Editing an antibody Fv against the Xrcc1 N-terminal domain-containing protein

The target is the DNA-repair protein Xrcc1 N-terminal domain-containing protein from Sar: MPADLVSKKDGGRVLMVSSLDENHPGENIIDGSEHSYWISTGLYPQEILLQLSSPSKISSVKISTTNVKSVRVEACADDTPVNFKCLAEGSLDEKSGRLQLKELRCNDQGEPSAYVKVLILSGWHDFCSVHRVVIE

The starting Fv, with its heavy (HC) and light (LC) chains each numbered sequentially: VH: EVQLVESGGGLVQPGGSLRLSCAASGFGNGFVHIHWVRQAPGKGLEWIGEIPVPFGQPNVHEKFKDRFTISVDKAKNSAYLQMNSLRAEDTAVYYCTRSVISPKYYEGMDVWGQGTLVTVSS VL: DIQLTQSPSSLSASVGDRVTITCRASESVSDEESRELQWYQQKPGKAPKLLIYADDILESGVPSRFSGSGSGTDFTLTISSLQPEDFATYYCQQSYDGITFGQGTKLEIK

Co-folded model of the target and the binder:
Amino acid sequence: MPADLVSKKDGGRVLMVSSLDENHPGENIIDGSEHSYWISTGLYPQEILLQLSSPSKISSVKISTTNVKSVRVEACADDTPVNFKCLAEGSLDEKSGRLQLKELRCNDQGEPSAYVKVLILSGWHDFCSVHRVVIE
Amino acid sequence: EVQLVESGGGLVQPGGSLRLSCAASGFGNGFVHIHWVRQAPGKGLEWIGEIPVPFGQPNVHEKFKDRFTISVDKAKNSAYLQMNSLRAEDTAVYYCTRSVISPKYYEGMDVWGQGTLVTVSS
Amino acid sequence: DIQLTQSPSSLSASVGDRVTITCRASESVSDEESRELQWYQQKPGKAPKLLIYADDILESGVPSRFSGSGSGTDFTLTISSLQPEDFATYYCQQSYDGITFGQGTKLEIK
């Protein structure tokens, strides 16, 4: 199995989320737990900034969500999280608040990335949740 | 362990209203949906609707949405089914049940209440 | 709505028999990513009990003689060696598009 480049246990981190409920923080999306999650508390777009465990080329981003409609993944090779470039975009079907699973296959990269930004551009409901992010 | 208990069933005349309650010991860990499912005497299971506890936005089957509403009160660990304009065909045992979302699966309805009987009769 | 049709509607079997119950959906309830078919057991006067979710995953505490299989439109619940406590009605249920239950299969012990 490919290694998860953002797993919390292996050194991945959630550096920032654009909104949060204190009981459901951003770290929940990479902690490997079956039942923890992050929930949005503000307007779209929503943003999740991740630091990979080490700089790596990315082939895919897998997400488990509810109420997400459109999403974009961006990455950054710099030492600081600036100058992001788009790696993938996708749409998720409406599921009436039930689980959405999506694999976003990423564009070719010239350099390894240190940071990944998951942008939730729109949703099927005012609020959405993210249950897991896996980066391979 | 999570337990669910329905209450509020009884005898009601056609055209009447009734509010059922689903009291939980707690909804449990995770992203939880509460469902209402009914079973007419001698018949199968019929899904009425659900509500995701974190969002509180119900999804009621088209058959019922004009007459039935679902709500949740997280502070009281309770969900409700408001039934209006009741008909004889609404006579059934009404169950509340929960399901949990994991990163891979919608994990079935794993906890059920005992059910509460609603009888609609003139 | 996705219609679920179970076969047979009822059956009688002896302790130790292998029992197979089928559930056919009017349209596919799976794709590459999703596994959305559940099975429940209900004894007279009691609430349903979850046996299997996500097509073939056994719920915690359910005996291993129960198994699920199938995909797309055709699903099967199997009891490998029937026990006296397995006398019940069995329902399939899908969560792919809305939520619907099959009409039920009544299992009687000879």

All structures and binding outcomes here are computer predictions, not measurements.

1. In the model, do HC p.Ser102Thr, p.Pro103Gly and p.Tyr106Asp tighten or loosen the complex? They loosen it greatly, leaving no reliable binding position. In the starting CDR-H3, HC Pro103 rests against target Glu34 and Arg132 and hydrogen-bonds through its backbone to target Ser64, while HC Tyr106 lies against target Arg98. Flexible glycine may unsettle a loop that proline holds in shape, but the edits' effects cannot be separated here.

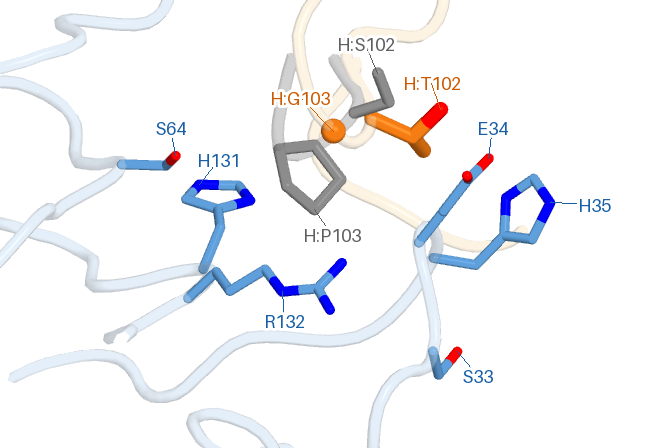
HC p.Pro103Gly and p.Ser102Thr near target Glu34, Ser64 and Arg132, with old side chains gray, new ones orange and target residues blue. Here and below, any dashes link polar atoms that lie close in one sampled model; some don't hold up in repeat predictions, and the text doesn't count them.

2. What is the verdict on HC p.Pro54Tyr, p.Phe55Tyr and p.Tyr105Glu? Detrimental to predicted binding. In CDR-H2, HC Tyr54 gains a hydrogen bond to target Asp21. HC Tyr55 bonds to target Thr66 and the Ser129 backbone but gives up phenylalanine's packing against Ile39 and Cys128. HC position 105 loses a faint contact with target Leu99. The new polar bonds may not repay the lost nonpolar fit.

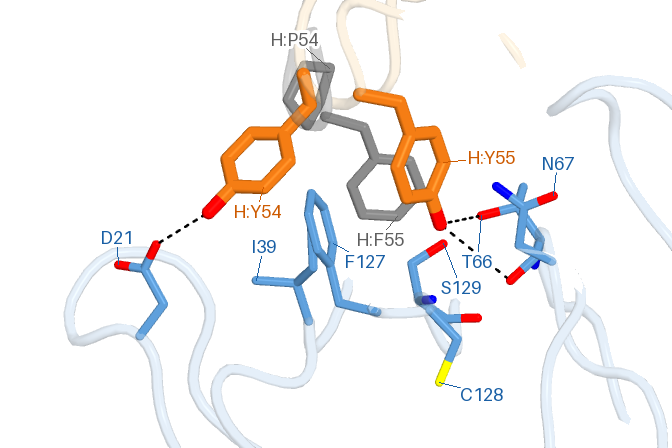
HC p.Phe55Tyr and p.Pro54Tyr with target Asp21, Ile39, Thr66 and Phe127.

3. Is complex formation favoured or disfavoured by HC p.Asn29Leu, HC p.Ser102Asn and LC p.Tyr96His? Strongly disfavoured in the model, which cannot place the binder with confidence. The original residues only graze target His35, Glu34, Leu99 and Lys95, so their contacts do not explain the loss.

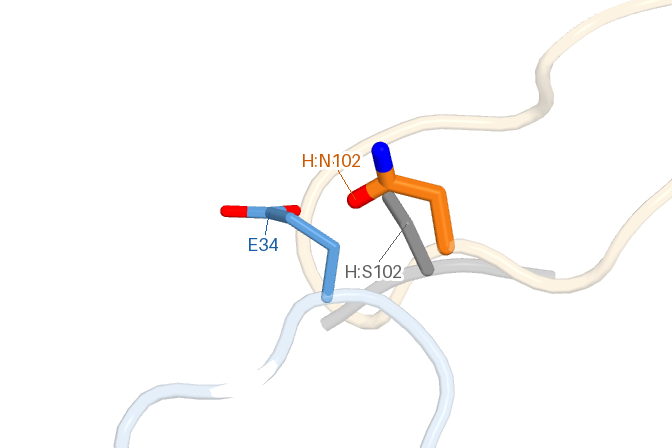
HC p.Ser102Asn near target Glu34, overlaid on the earlier design's pose.

4. Does HC p.Gly30Leu tighten or loosen the modelled complex? Neither; it is about the same, and the edit is not kept. Leucine in CDR-H1 settles against target His35, which glycine only brushes, and HC Asn29 reaches target His24. LC Glu33 loses contact with target Leu101, perhaps offsetting those gains.

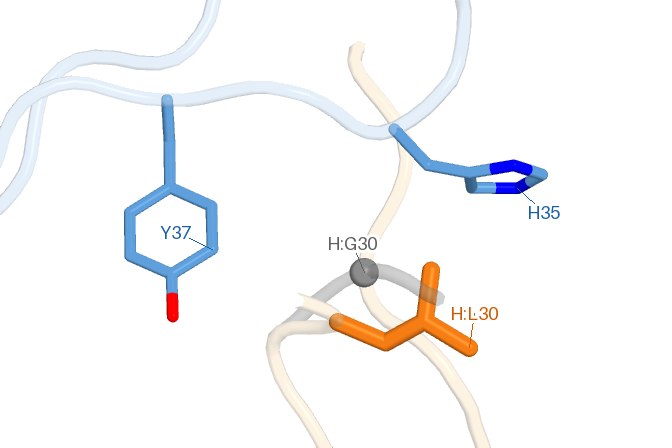
HC p.Gly30Leu beside target His35 and Tyr37.

5. What is the verdict on HC p.Asn29Tyr? Severely detrimental in the prediction, with no dependable arrangement of the complex. Asparagine makes only glancing contact with target His35, so there is little to lose directly. A bulky ring may instead crowd the interface or distort CDR-H1.

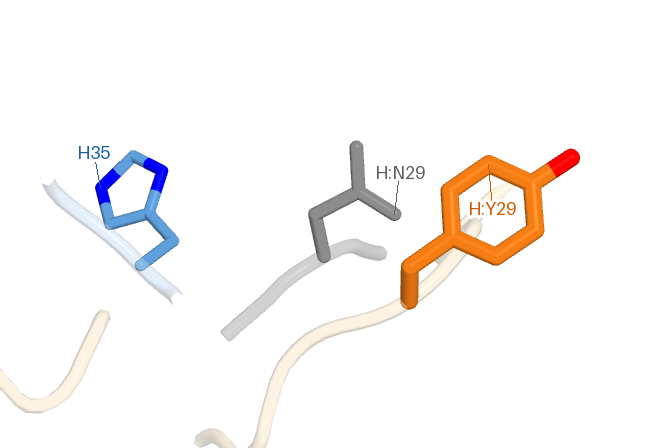
HC p.Asn29Tyr near target His35, overlaid on the earlier design's pose.

6. Is complex formation favoured or disfavoured by LC p.Ser95Ala? Strongly disfavoured, the model predicts. This CDR-L3 position loses its backbone hydrogen bond to target Arg98, and HC Gln57 leaves target His125, although HC Asn59 gains a bond to target Ser96. Alanine has the same backbone, so serine's hydroxyl may serve to position the loop.

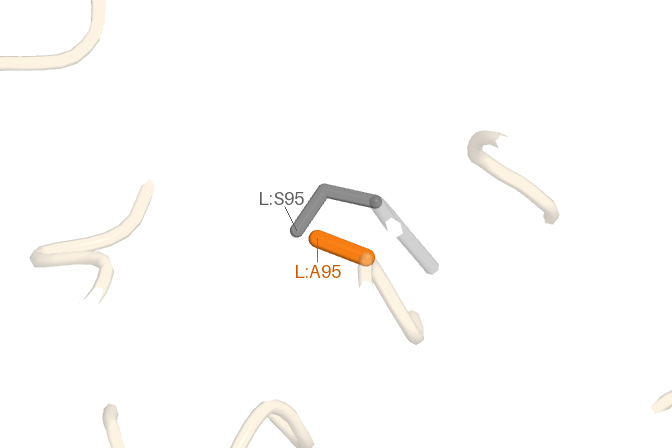
The site of LC p.Ser95Ala, with no target residue close enough to draw.

7. In the model, does HC p.His33Asp tighten or loosen the complex? It loosens it greatly, and the binder's placement becomes uncertain. The CDR-H1 histidine hydrogen-bonds to the backbone of target Gly97 and lies against Gly97 and Arg98. Aspartate offers a charge complementary to arginine, but probably lacks the reach and flat surface of the ring.

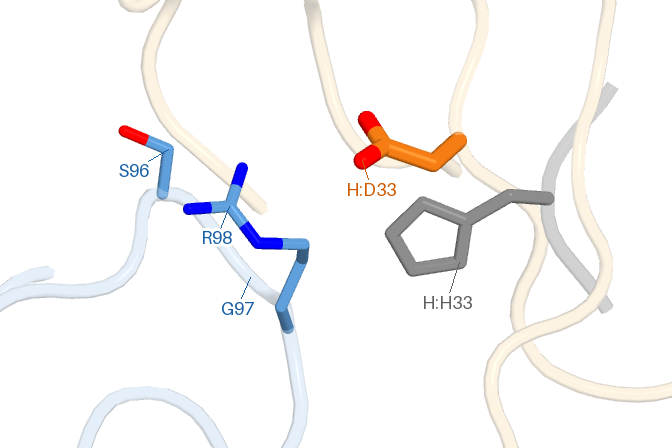
HC p.His33Asp with target Ser96, Gly97 and Arg98.

8. What is the verdict on HC p.Gly30Leu, HC p.Pro52Val and LC p.Glu36Asp? Beneficial to predicted binding, and this variant replaces the start as the best design so far. HC Leu30 meets target His35, HC Val52 skims target Ser96 and Gly97, and the shorter LC Asp36 gives up a salt bridge to target Lys95. HC Gln57 and Asn59 gain hydrogen bonds to target Asn67 and the Ser96 backbone, respectively. Since the leucine alone is neutral, the gain seems to need at least one of the other edits, perhaps through a resettled CDR-H2.

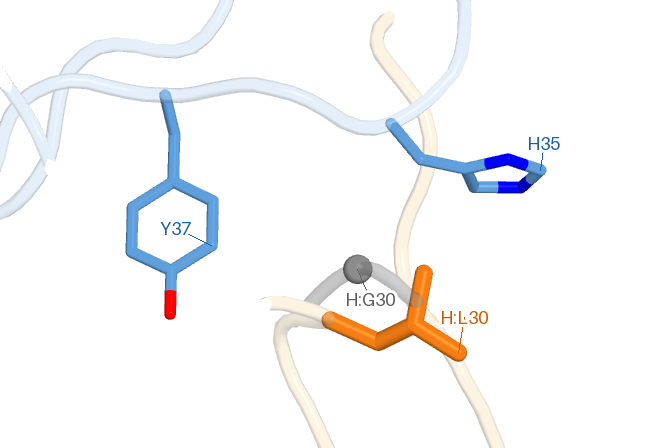
HC p.Gly30Leu with target His35 and Tyr37.

9. Is complex formation favoured or disfavoured by HC p.Val52Ser and p.Gln57Tyr? Disfavoured in the model, relative to the best design so far. Serine loses valine's light touch on target Ser96 and Gly97, and tyrosine trades the hydrogen bond to target Asn67 for one to the Phe127 backbone. HC Phe55 also parts from target His125, and HC Asn59 loses its bond to target Ser96, suggesting that the edits disturb their neighbours.

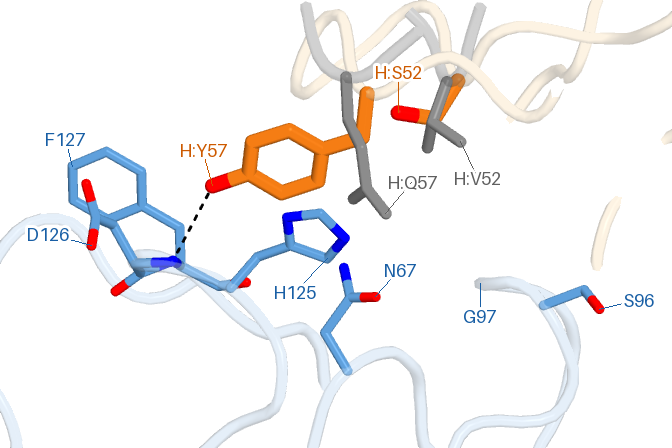
HC p.Gln57Tyr and p.Val52Ser with target Asn67, Ser96, Gly97, His125 and Phe127.

10. Do LC p.Tyr96Gln and p.Gly98Ser tighten or loosen the modelled complex? Neither appreciably, and they are not kept. Before and after, these CDR-L3 positions only skim target Lys95 and Arg98, which may explain their tolerance. LC Asp97 gains a backbone hydrogen bond to target Arg98, while LC Glu33 slips off target Leu101.

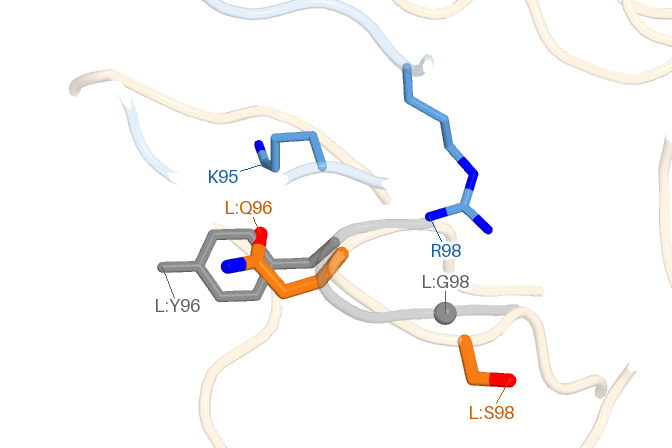
LC p.Tyr96Gln and p.Gly98Ser near target Lys95 and Arg98.

11. What is the verdict on HC p.Leu30Arg and LC p.Glu33Tyr? Roughly neutral for predicted binding, so neither carries forward. Arginine stays against target His35 and adds a hydrogen bond to it, while the CDR-L1 tyrosine keeps contact with target Leu101 and bonds to Glu103. These gains may be cancelled as HC Glu107 loses its bond to target His35 and HC Pro103 leaves target His131.

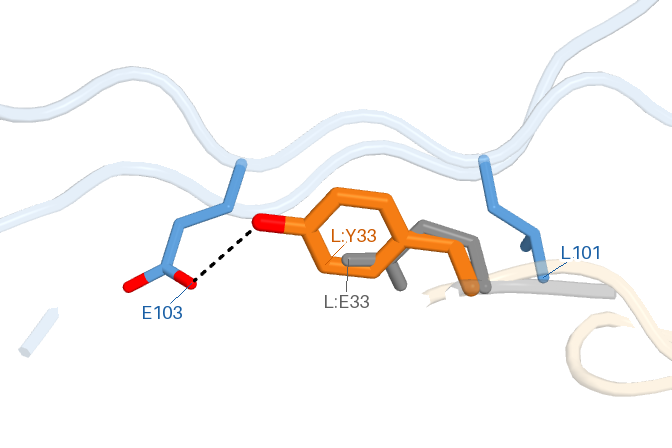
LC p.Glu33Tyr beside target Leu101 and Glu103.

12. Is complex formation favoured or disfavoured by HC p.Tyr106Asp alone? Favoured in the prediction, making this the best design so far. Aspartate gives up the ring's contact with target Arg98 and only grazes Leu99, and HC Ile101 also leaves target Arg98. Meanwhile, HC Leu30 gains a backbone hydrogen bond to target Tyr37, and HC Glu107 settles against target His35. A negative charge may suit the nearby arginine, though no salt bridge appears. The result casts suspicion on the other edits in variant 1, albeit in a different background.

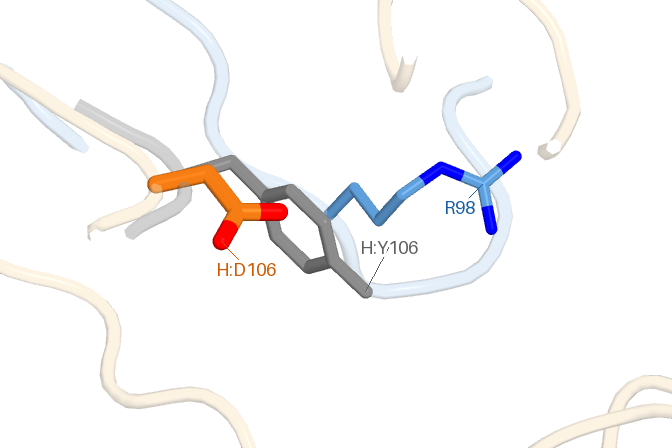
HC p.Tyr106Asp near target Arg98.

13. In the model, do HC p.Asn29Pro and LC p.Glu33Leu tighten or loosen the complex? Neither to any clear degree, and both are dropped. Proline keeps the backbone hydrogen bond to target Tyr37 but loses contact with His24, and HC Leu30 loses its own bond to target Tyr37. LC Leu33 lies against target Lys102 as well as Leu101, which may help compensate.

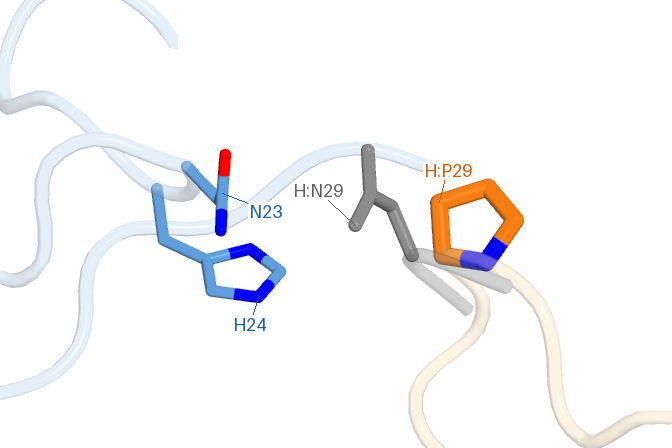
HC p.Asn29Pro with target Asn23 and His24.

14. What is the verdict on HC p.Pro54Ile and p.Ile101Thr? Beneficial to predicted binding, and both join the best design so far. Where proline only brushes target Tyr37, isoleucine fits against His24, Tyr37 and Ile39, a patch suited to a branched nonpolar group. The smaller HC Thr101 keeps contact with target Leu99 and His131. It may also make room for HC Asp106, which now rests against target Arg98 and Leu99 and hydrogen-bonds to the latter's backbone. HC Glu107 lets go of target His35. Neither edit can be credited alone.

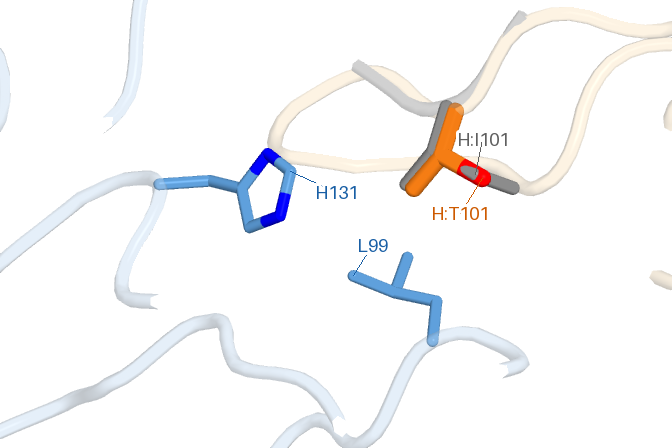
HC p.Ile101Thr with target Leu99 and His131.

15. Is complex formation favoured or disfavoured by LC p.Glu33Tyr alone? Neither; predicted formation is essentially unaffected, so glutamate stays. Tyrosine retains contact with target Leu101 and replaces a close approach of like charges with a hydrogen bond to target Glu103. The contacts look better and do not explain the lack of gain.

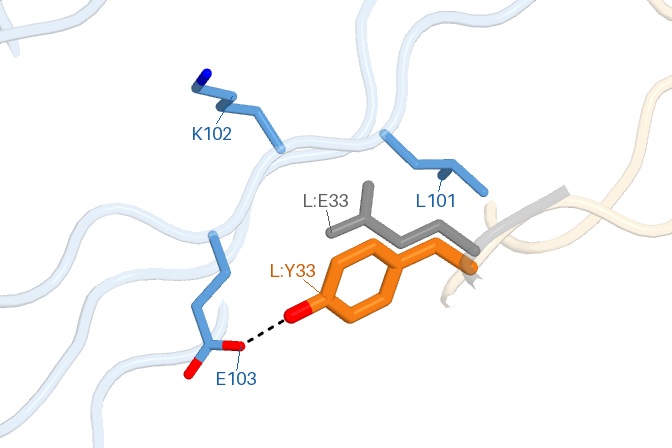
LC p.Glu33Tyr with target Leu101, Lys102 and Glu103.

16. Do HC p.Ser102Asn and p.Lys104Asn tighten or loosen the modelled complex? Neither; it changes little, and the edits are not kept. Both positions remain at the fringe, near target Glu34, Leu99 and Leu101. HC Asp106 loses its hold on target Arg98 and Leu99 while HC Glu107 regains target His35, apparently an even trade.

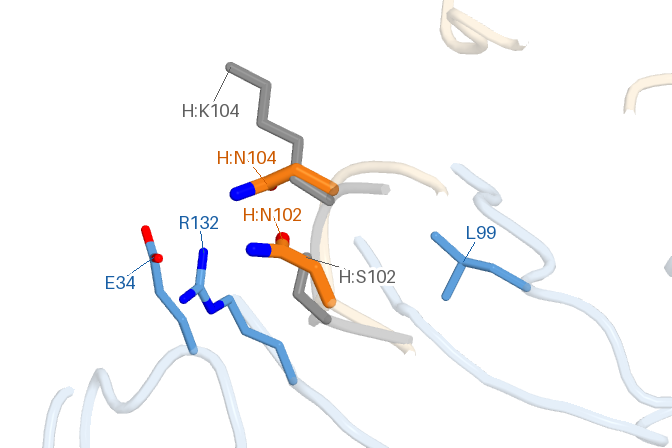
HC p.Lys104Asn and p.Ser102Asn near target Glu34, Leu99 and Arg132.

The best design overall is variant 14, predicted to bind far better than the start. It carries HC p.Gly30Leu, p.Pro52Val, p.Pro54Ile, p.Ile101Thr and p.Tyr106Asp, together with LC p.Glu36Asp.

Its sequence is: VH: EVQLVESGGGLVQPGGSLRLSCAASGFGNLFVHIHWVRQAPGKGLEWIGEIVVIFGQPNVHEKFKDRFTISVDKAKNSAYLQMNSLRAEDTAVYYCTRSVTSPKYDEGMDVWGQGTLVTVSS VL: DIQLTQSPSSLSASVGDRVTITCRASESVSDEESRDLQWYQQKPGKAPKLLIYADDILESGVPSRFSGSGSGTDFTLTISSLQPEDFATYYCQQSYDGITFGQGTKLEIK

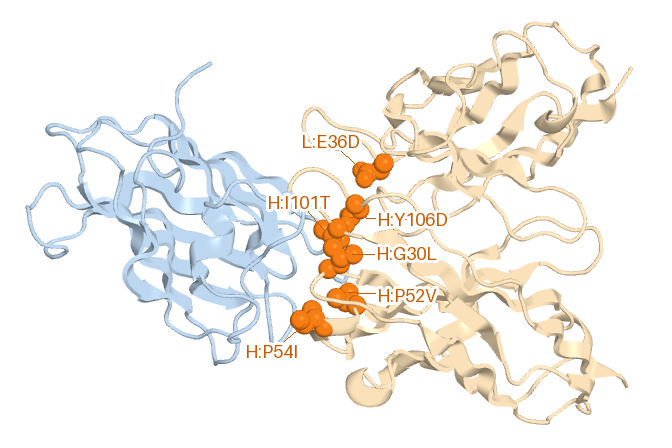
The whole final complex, with the target pale blue, the binder pale orange and side chains that differ from the start as orange spheres.

What does this target want from a binder? The predictions favour an interface carried mostly by the heavy chain. Around target Gly97 to Leu99, they favour a histidine ring at HC 33, the salt bridge from HC Glu50 to target Arg98, and aspartate over tyrosine at HC 106. Across target Tyr37, Ile39 and His125 to His131, they favour nonpolar packing from HC Phe31 and Phe55, with HC Gln57 bonding to target Asn67 and HC Pro103 against target Glu34 and Arg132. Branched nonpolar residues at HC 30, 52 and 54 and threonine at HC 101 belong to the favoured set, though their gains appear only in combinations.

The clearest things to avoid are tyrosine at HC 29, aspartate at HC 33 and alanine at LC 95, each of which alone sharply weakens predicted binding. Leucine at HC 29, glycine at HC 103, serine at HC 52 and tyrosines in CDR-H2 are suspect on the evidence of combined edits. LC 33, 96 and 98 and HC 102 and 104 accept some changes without benefit, and extra hydrogen bonds do not by themselves promise a tighter predicted complex.